Designing a two-helix minibinder against a plant phosphotransfer protein

The target is a histidine-containing phosphotransfer protein from the plant Crotalaria pallida, a member of a family that relays phosphate groups in plant signaling. The binder is a minibinder, a small designed protein of 68 residues. Both the complexes and the binding outcomes described here are computed, not measured, so whether any of these designs binds in reality is unknown.

Target sequence: MEDKEILDMLLCDTIQSMKQEGAVDDYFLSLYSFKDHTRDPFTLDVLTSFCADARDAFKILIQLLNEPVLNYKLVEEYIFKVKGSALSVGAPRLAQAITNLQLPFQSGASKEECLKALNQAEQEYNSLEDRFRVCIELERKIISGVRGWESSKEKTEFDGARNSDATVDSSKEADEKAKAKGKAKIV

Starting design: MKKKLTKAEKRKLIRELRKILTDGNAEALKKLEKAGGDPEKSWEYYLEARDILFKANRKAVKIIRKLP

Structure prediction before any mutation:
């Protein structure tokens, strides 16, 4: 149980380190500002969706820029999409790296120059994703530890009145109901 | 296969995790400070910081996943 507090501290330290590095801004920090004993997986879901969507956008941009004939409108649409996603999650360094692709592309730079800029933007994304993965995995363990601790504490507090069905159901529901919520906070 | 950890094994993993993240963050920040202070090598120092974090974060995730 002390271990949950250490994981919380490591998560906070990781977030502050990303801020100091300029990888994220205060909007990203605000995603963690909800204080709730049961921990809402909102931020976990936001980061997970961002990573999936950004990965897909980079994959598509790589494909589009490697085609013999460029679909300029579609390339620009995906550039705007991933830049908007970066700004929306509070990742200004990634947004700038995408701008460093956007400007040459709009100015008619060669395919080779655009692919070089895209590769640099993808390297920035890969770095950010690794940082976000640490946050995601820590958050998962913190949420899981809270649920397990609450189940154990609830059992101890109710000395003769056990609800074994609720405990078992809670464990099974957590596995099957990882769908939208990502946790089964009720034991 | 994931095995149950003893309390001591779990504490060892958490100490290792804390060290990896703390050292990685501190070393990367030192490189970023050098990048800010040396415009001619700024990009080289930034790439070094990014590599330090890449390695540290990948190790950290592996350890986190071993925790119960």
């Amino acid at each position: 149980m002390e271990d949950k507090e250490i994981l919380d501290m490591l998560l906070c330290d990781t977030i502050q380190s990303m801020k100091q590095e300029g990888a994220v801004d205060d909007y990203f920090l605000s995603l963690y500002s909800f204080k709730d004993h049961t921990r809402d997986p909102f931020t976990l879901d936001v980061l997970t969706s961002f990573c999936a969507d950004a990965r897909d956008a980079f994959k598509i941009l790589i494909q589009l820029l490697n085609e013999p004939v460029l679909n300029y409108k579609l390339v620009e649409e995906y550039i705007f999409k991933v830049k908007g996603s970066a700004l929306s999650v509070g990742a200004p360094r990634l947004a700038q790296a995408i701008t460093n692709l956007q400007l040459p592309f709009q100015s008619g730079a060669s395919k080779e120059e655009c692919l070089k800029a895209l590769n640099q933007a993808e390297q920035e994304y890969n770095s950010l994703e690794d940082r976000f993965r640490v946050c995601i995995e820590l958050e998962r363990k913190i949420i899981s530890g809270v649920r397990g601790w609450e189940s154990s504490k609830e059992k101890t507090e109710f000395d003769g009145a056990r609800n074994s069905d609720a405990t078992v159901d809670s464990s099974k529901e957590a596995d099957e109901k990882a769908k939208a919520k990502g946790k089964a906070k009720i034991v | 296969m994931k095995k149950k950890l003893t309390k001591a094994e779990k504490r060892k993993l958490i100490r290792e995790l804390r060290k990896i993240l703390t050292d990685g963050n501190a070393e990367a920040l030192k490189k970023l400070e050098k990048a800010g202070g040396d415009p001619e090598k700024s990009w080289e120092y930034y790439l070094e910081a990014r590599d330090i974090l890449f390695k540290a974060n990948r190790k950290a995730v592996k350890i986190i996943r071993k925790l119960p």

The starting design lays two helices against a mostly helical face of the target. On the binder's first helix, Lys10 and Arg11 form salt bridges with the target's Asp3 and Glu2. Ile14, Leu17 and Leu21 supply greasy contacts to Ile6, Leu10 and Val134, and Arg18 lies against Met9 and Leu10. Further along, Asn25 touches Ser17 and hydrogen-bonds to Arg131, while Leu29 and Leu32 sit near Gln20 and Glu21.

On the second helix, Tyr46 and Arg50 both engage the target's Glu124, Asn57 and Arg58 meet Asp130, and Val61, Ile64 and Arg65 run along the stretch from Arg133 to Lys141. Leu67, in the loop after this helix, hydrogen-bonds to Lys141 through its backbone. Each mutant below changes the best design so far, and its substitutions are kept only if it becomes the new best.

What happens when two polar residues of the first helix are swapped for close relatives, in the mutant Arg11→Lys/Asn25→Gln? Prediction: binding is diminished greatly, and the starting design stays the best. Arg11 had a salt bridge with the target's Glu2; Lys11 only grazes Asp3. Gln25 still touches Ser17 and hydrogen-bonds to Thr14, but the bond to Arg131 is gone. Perhaps the longer Gln fits less well, though this pair cannot show which substitution matters more.

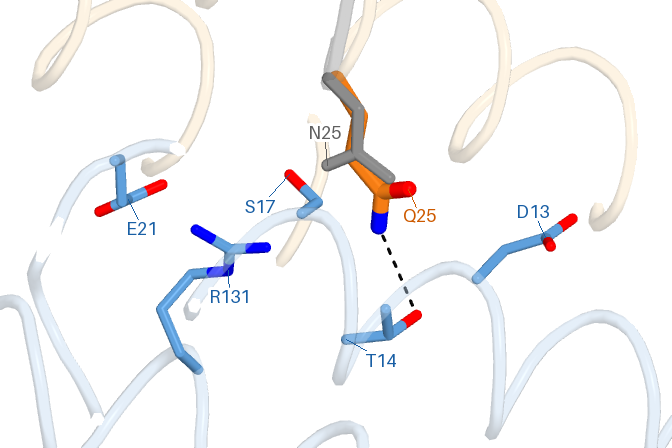
Asn25→Gln beside target residues Thr14, Ser17 and Arg131, with the old side chain gray, the new one orange and the target's residues blue. Only one of the repeated predictions is pictured each time, with dashes for its possible hydrogen bonds; the text follows the consensus of the predictions, so the two can differ.

How does the second helix respond if a positive residue becomes negative, as in Arg50→Glu? Prediction: this mutant is a far poorer binder, so Arg50 stays. Arg50 forms a salt bridge with the target's Glu124 and lies against Gln123 and Ser127. Glu50 makes only slight contact with Glu124 and Ser127, and the neighboring Tyr46 loses its packing on Glu124. The likely reason is charge: two negative side chains repel where opposite charges attracted.

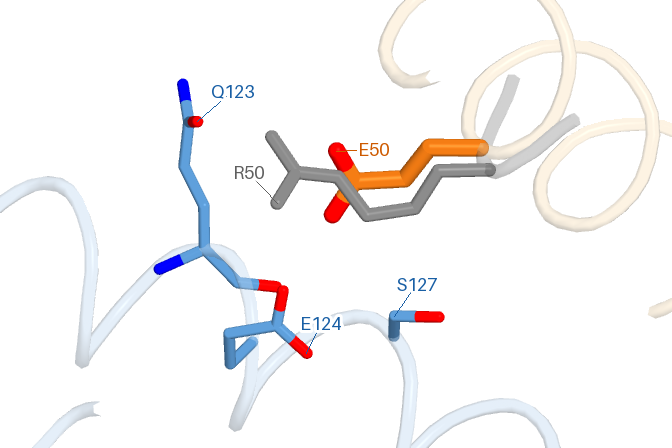
Arg50→Glu beside target residues Gln123, Glu124 and Ser127.

Can the second helix take a ring at one position and a slightly smaller greasy residue at another, in Asn57→His/Ile64→Val? Prediction: binding is much weaker, and neither substitution is kept. Asn57 had packed on the target's Asp130, Arg131 and Val134, and Ile64 on Glu137, Leu138 and Lys141. The model does not settle on a trustworthy placement for the mutant, so its new contacts cannot be read, and the two effects cannot be separated.

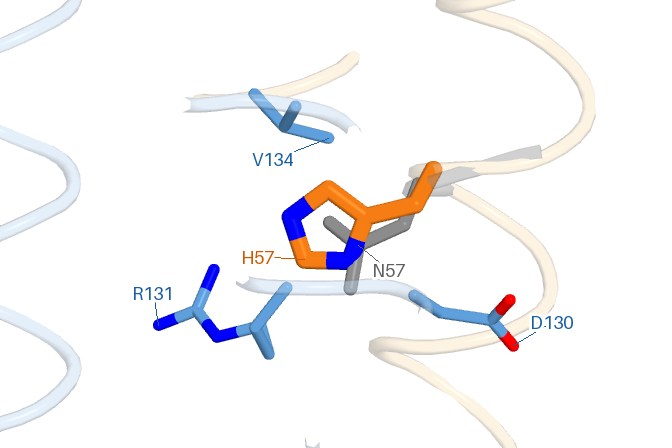
Asn57→His, laid onto the earlier design's pose, beside target residues Asp130, Arg131 and Val134.

What if each helix changes character at one point, greasy to polar on the first and charged to neutral on the second, in Leu17→Gln/Arg50→Met? Prediction: the mutant binds far less well, and the best design so far is unchanged. Leu17 had packed on the target's Leu10, and Arg50 had paired with Glu124. No reliable pose emerges to show what replaces them. Met is long but uncharged, so it cannot restore the salt bridge; the share owed to Gln17 remains open.

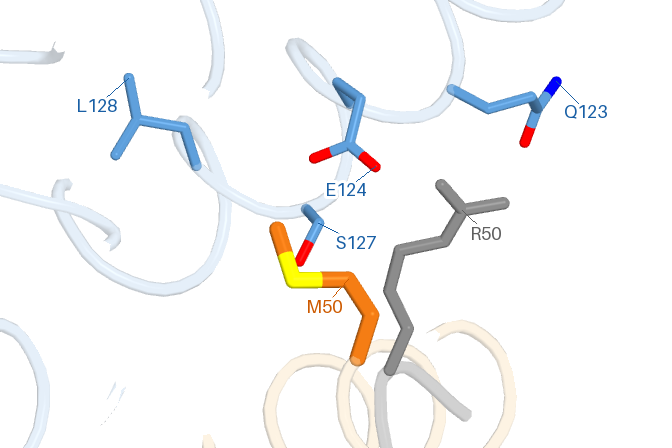
Arg50→Met, laid onto the earlier design's pose, beside target residues Gln123, Glu124 and Ser127.

And if the side chain at position 50 is removed altogether, with Arg50→Gly? Prediction: a large loss of binding, so Arg50 is retained. Gly50 has no lasting contact with the target, where Arg50 had reached Gln123, Glu124 and Ser127. Leu67, in the loop beyond the helix, also loses its packing on Lys141. Having no side chain, Gly can offer neither the charge nor the reach of Arg.

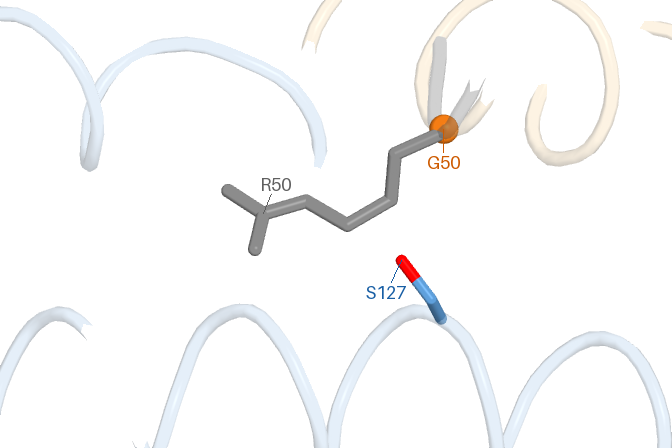
Arg50→Gly near target residue Ser127, with the old binder laid onto the new pose.

Asn25→Gln appeared earlier with a partner; how does it fare alone? Prediction: it is still a much poorer binder, and Asn25 stays. This substitution is therefore harmful by itself in the model. Asn25 touches the target's Ser17 and hydrogen-bonds to Arg131, but the Gln25 mutant has no dependable pose to compare. Gln keeps the same polar group on a longer side chain, so size is the likelier problem.

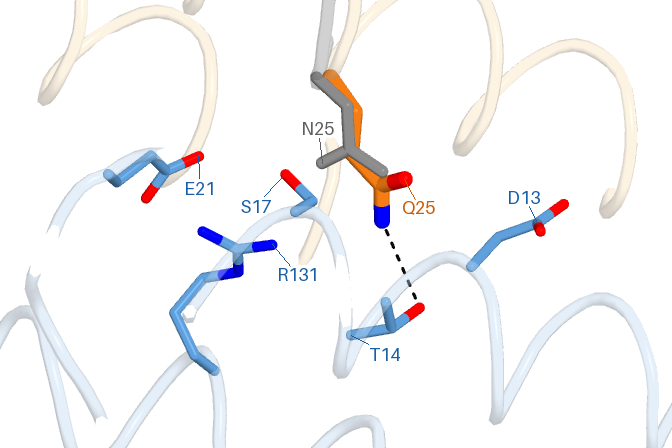
Asn25→Gln on its own, beside target residues Thr14, Ser17 and Arg131.

Does the first helix tolerate a smaller greasy residue at one site and a greasy residue in place of a polar one at another, in Leu17→Ala/Asn25→Leu? Prediction: binding drops sharply, and the mutant is set aside. The binder now sits differently: Ala17 packs on the target's Phe34 instead of Leu10, and Leu25 on Ser88 instead of Ser17. With the original site abandoned, the contacts cannot say which substitution is responsible.

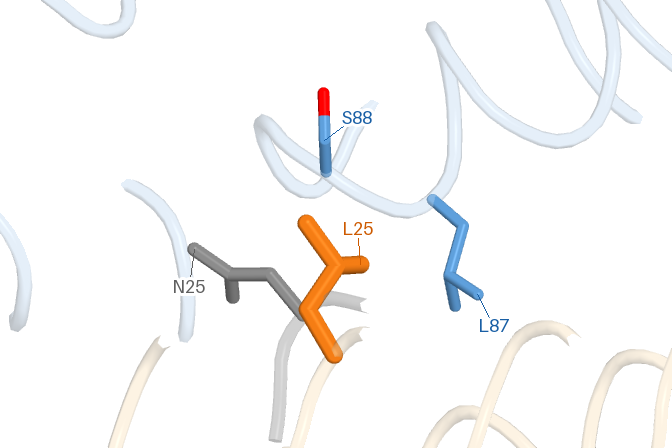
Asn25→Leu near target residues Leu87 and Ser88, with the old binder laid onto the new pose.

What follows from changing two neighbors near the start of the first helix, in Arg11→Tyr/Ile14→Val? Prediction: binding is weaker, by a clear but not extreme margin, and the best design so far stands. Tyr11 loses the salt bridge with the target's Glu2 and hardly meets Asp3. Val14 keeps its contact with Ile6 but not the one with Asp3. Lost charge and lost bulk may both contribute; the pair does not divide the blame.

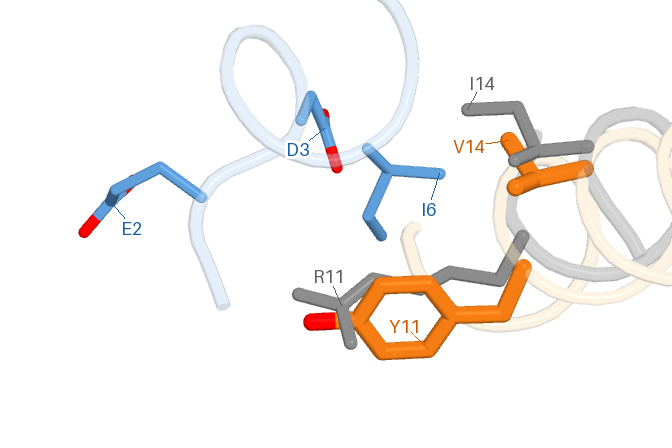
Arg11→Tyr and Ile14→Val beside target residues Glu2, Asp3 and Ile6.

Could rings replace both interface asparagines, in Asn25→Tyr/Asn57→His? Prediction: this mutant is a far poorer binder, and both Asn residues remain. They had linked the two helices to the target's Ser17, Asp130, Arg131 and Val134. The pose is too uncertain to reveal new contacts. Both replacements are bulkier than Asn, which may be the difficulty, but neither is isolated here.

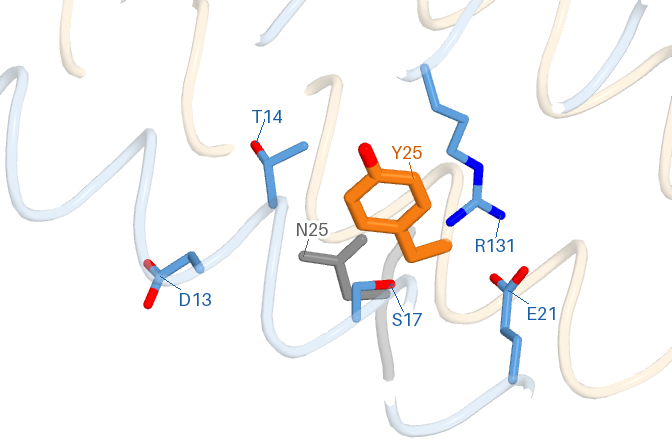
Asn25→Tyr beside target residues Ser17, Glu21 and Arg131.

What if a long charged side chain on the first helix is cut back to a methyl group, with Arg18→Ala? Prediction: binding is boosted, and this mutant becomes the best design so far. Arg18 had lain against the target's Met9 and Leu10; Ala18 keeps only the contact with Leu10. A plausible reason is polarity, since a small greasy residue suits these greasy neighbors better than a charge with no partner.

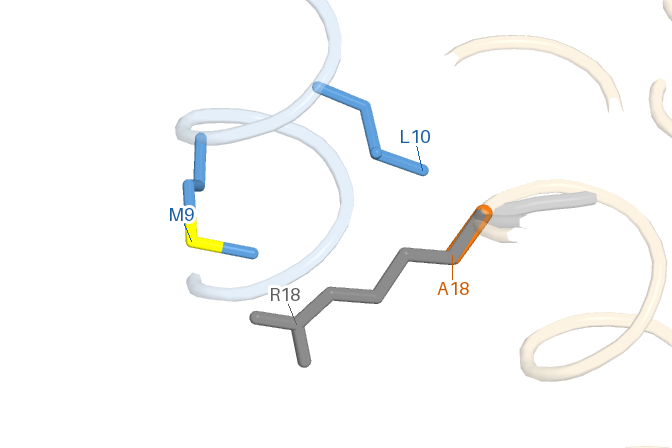
Arg18→Ala beside target residues Met9 and Leu10.

With Ala18 in place, can a large aromatic residue be added to the second helix, through Ala60→Trp? Prediction: binding is strongly diminished, and Ala60 stays. Ala60 makes no steady contact with the target, and the mutant gives no trustworthy pose. Trp is far larger than Ala, so crowding is a reasonable suspicion, though no contact confirms it.

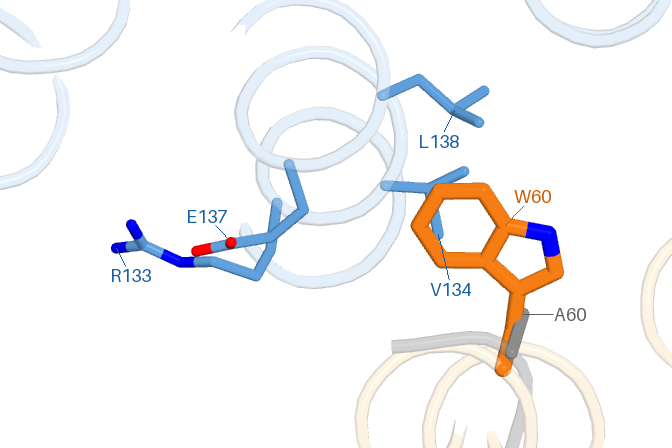
Ala60→Trp, laid onto the earlier design's pose, near target residues Arg133, Val134 and Glu137.

Does the charge near the end of the second helix matter, when Arg65→Leu takes it away? Prediction: binding is about the same, and the best design so far is not replaced. Arg65 has a salt bridge with the target's Glu137 but also sits near the like-charged Arg133. Leu65 still packs on Glu137. Losing an attraction and a repulsion together may roughly cancel out.

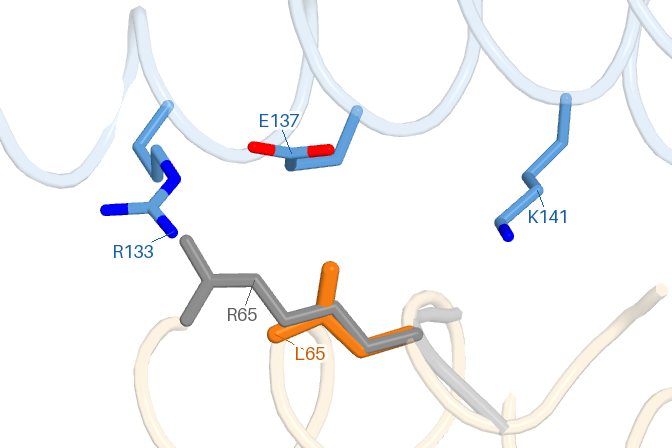
Arg65→Leu near target residues Arg133, Glu137 and Lys141, with the old binder laid onto the new pose.

How much can a slightly shorter greasy side chain change, in Leu29→Val on the first helix? Prediction: the mutant is a poorer binder, and Leu29 is kept. Leu29 packs on the target's Gln20, whereas Val29 scarcely reaches it, and the whole pose shifts. The smaller size of Val probably explains the lost contact.

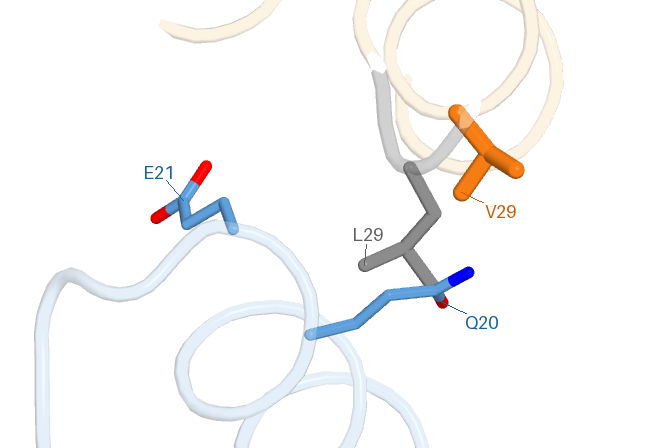
Leu29→Val beside target residues Gln20 and Glu21.

Asn25→Leu came earlier with a second substitution; what does it do alone, now beside Ala18? Prediction: binding is again far weaker, and Asn25 stays. Asn25 hydrogen-bonds to the target's Ser17 and Arg131. Leu is similar in size but cannot form side-chain hydrogen bonds, which probably accounts for much of the loss, although the mutant's own pose is unreliable.

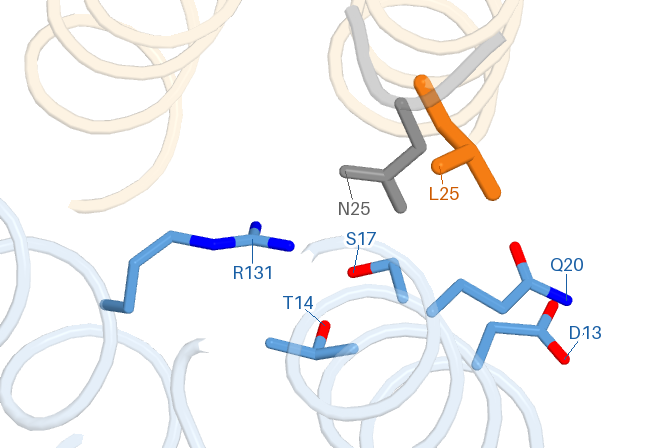
Asn25→Leu on its own, beside target residues Ser17, Gln20 and Arg131.

If a small greasy residue works at position 18, would a larger one work better, in Ala18→Met/Leu67→Ile? Prediction: no, this mutant binds less well, and Ala18 and Leu67 remain. Met18 actually gains a contact, touching the target's Ile6 as well as Leu10. Ile67 keeps its backbone hydrogen bond to Lys141 but loses its packing there. That loss may contribute, but the contacts do not settle which substitution costs more.

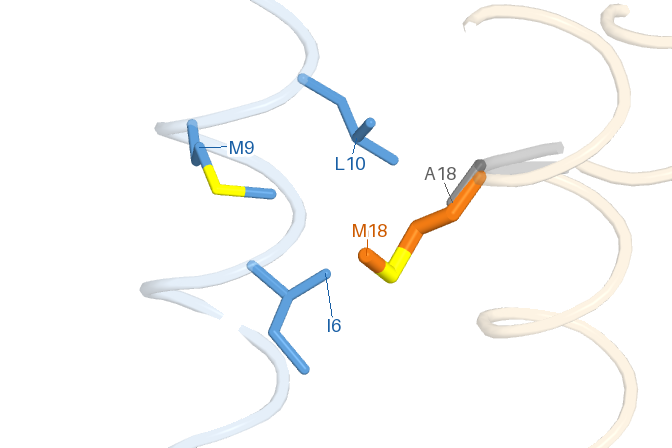
Ala18→Met beside target residues Ile6, Met9 and Leu10.

What happens when two second-helix residues shrink together, in Phe54→Gly/Asn57→Ser? Prediction: stronger binding, and the mutant becomes the best design so far. Phe54 only brushed the target's Asp130, and Gly54 does no more. Ser57 packs on Asp130 and hydrogen-bonds to Arg131. The pose shifts, and Asn25 gives up its own bond to Arg131 and its packing on Ser17. The new bond from Ser57 may help offset that, but the pair leaves the credit shared.

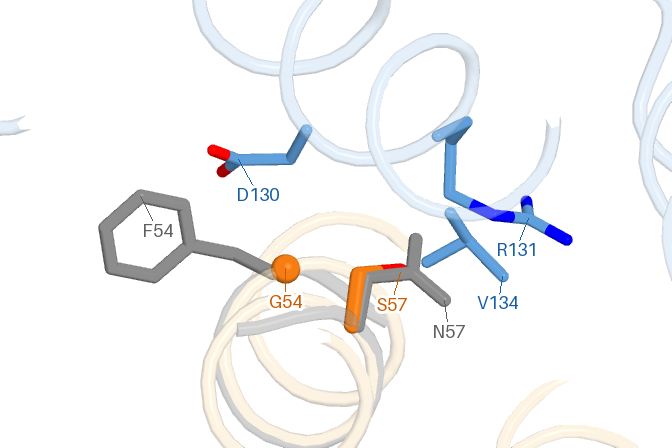
Phe54→Gly and Asn57→Ser near target residues Asp130, Arg131 and Val134, with the old binder laid onto the new pose.

Is Ser57 really needed once Gly54 is present, or does Ser57→Asn do as well? Prediction: the mutant is a poorer binder, and Ser57 stays. Asn57 packs on the target's Asp130, Arg131 and Val134, and Asn25 regains its hydrogen bond to Arg131. More contacts thus accompany weaker predicted binding, and the contacts listed do not explain why; the loss of Ser57's own bond to Arg131 is one possibility.

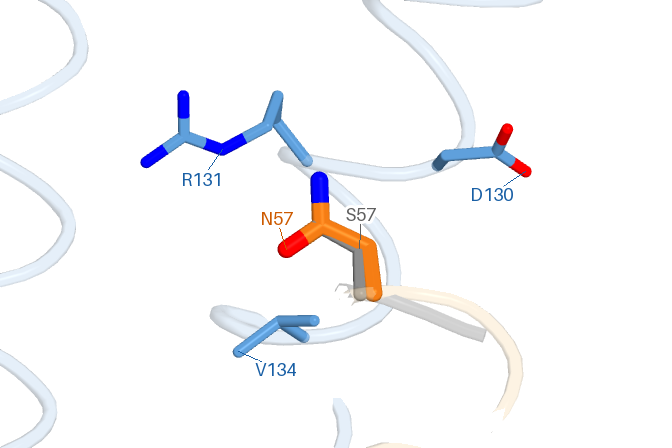
Ser57→Asn beside target residues Asp130, Arg131 and Val134.

The best design overall is the one carrying Arg18→Ala, Phe54→Gly and Asn57→Ser, and it is a far better predicted binder than the starting design.

Final design: MKKKLTKAEKRKLIRELAKILTDGNAEALKKLEKAGGDPEKSWEYYLEARDILGKASRKAVKIIRKLP

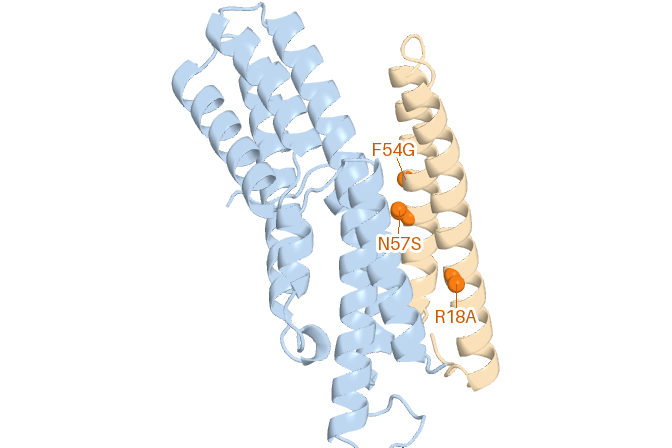
The whole final complex, with the target pale blue, the binder pale orange and the side chains that differ from the starting design as orange spheres.

What does this target want from a binder? The predictions favor a positive, long side chain at position 50, facing the target's Glu124: Glu and Gly each fail there alone, and Met fails alongside another substitution. They favor Asn at 25, near Ser17 and Arg131, since Gln and Leu each fail alone. They favor Ser over Asn at 57 when Gly is at 54; Gly54's own share is untested, and His57 appears only in losing pairs.

Along the target's Ile6, Met9 and Leu10, the predictions favor greasy residues, with small Ala better than Arg at 18. Larger Met18 comes out worse, but only together with Ile67. Leu suits position 29 better than Val, while position 65 accepts Arg or Leu about equally. Leu17, Ile14, Arg11 and Ile64 were changed only in pairs, so keeping them is the cautious choice, not a proven need.

Lys10, Leu21, Tyr46, Arg58 and Val61 keep their modeled contacts from start to finish, but none was itself varied. What the predictions advise against is a negative charge facing Glu124, a greasy or longer side chain in place of Asn25, and a bulky Trp at 60. They also warn that more contacts need not mean stronger predicted binding.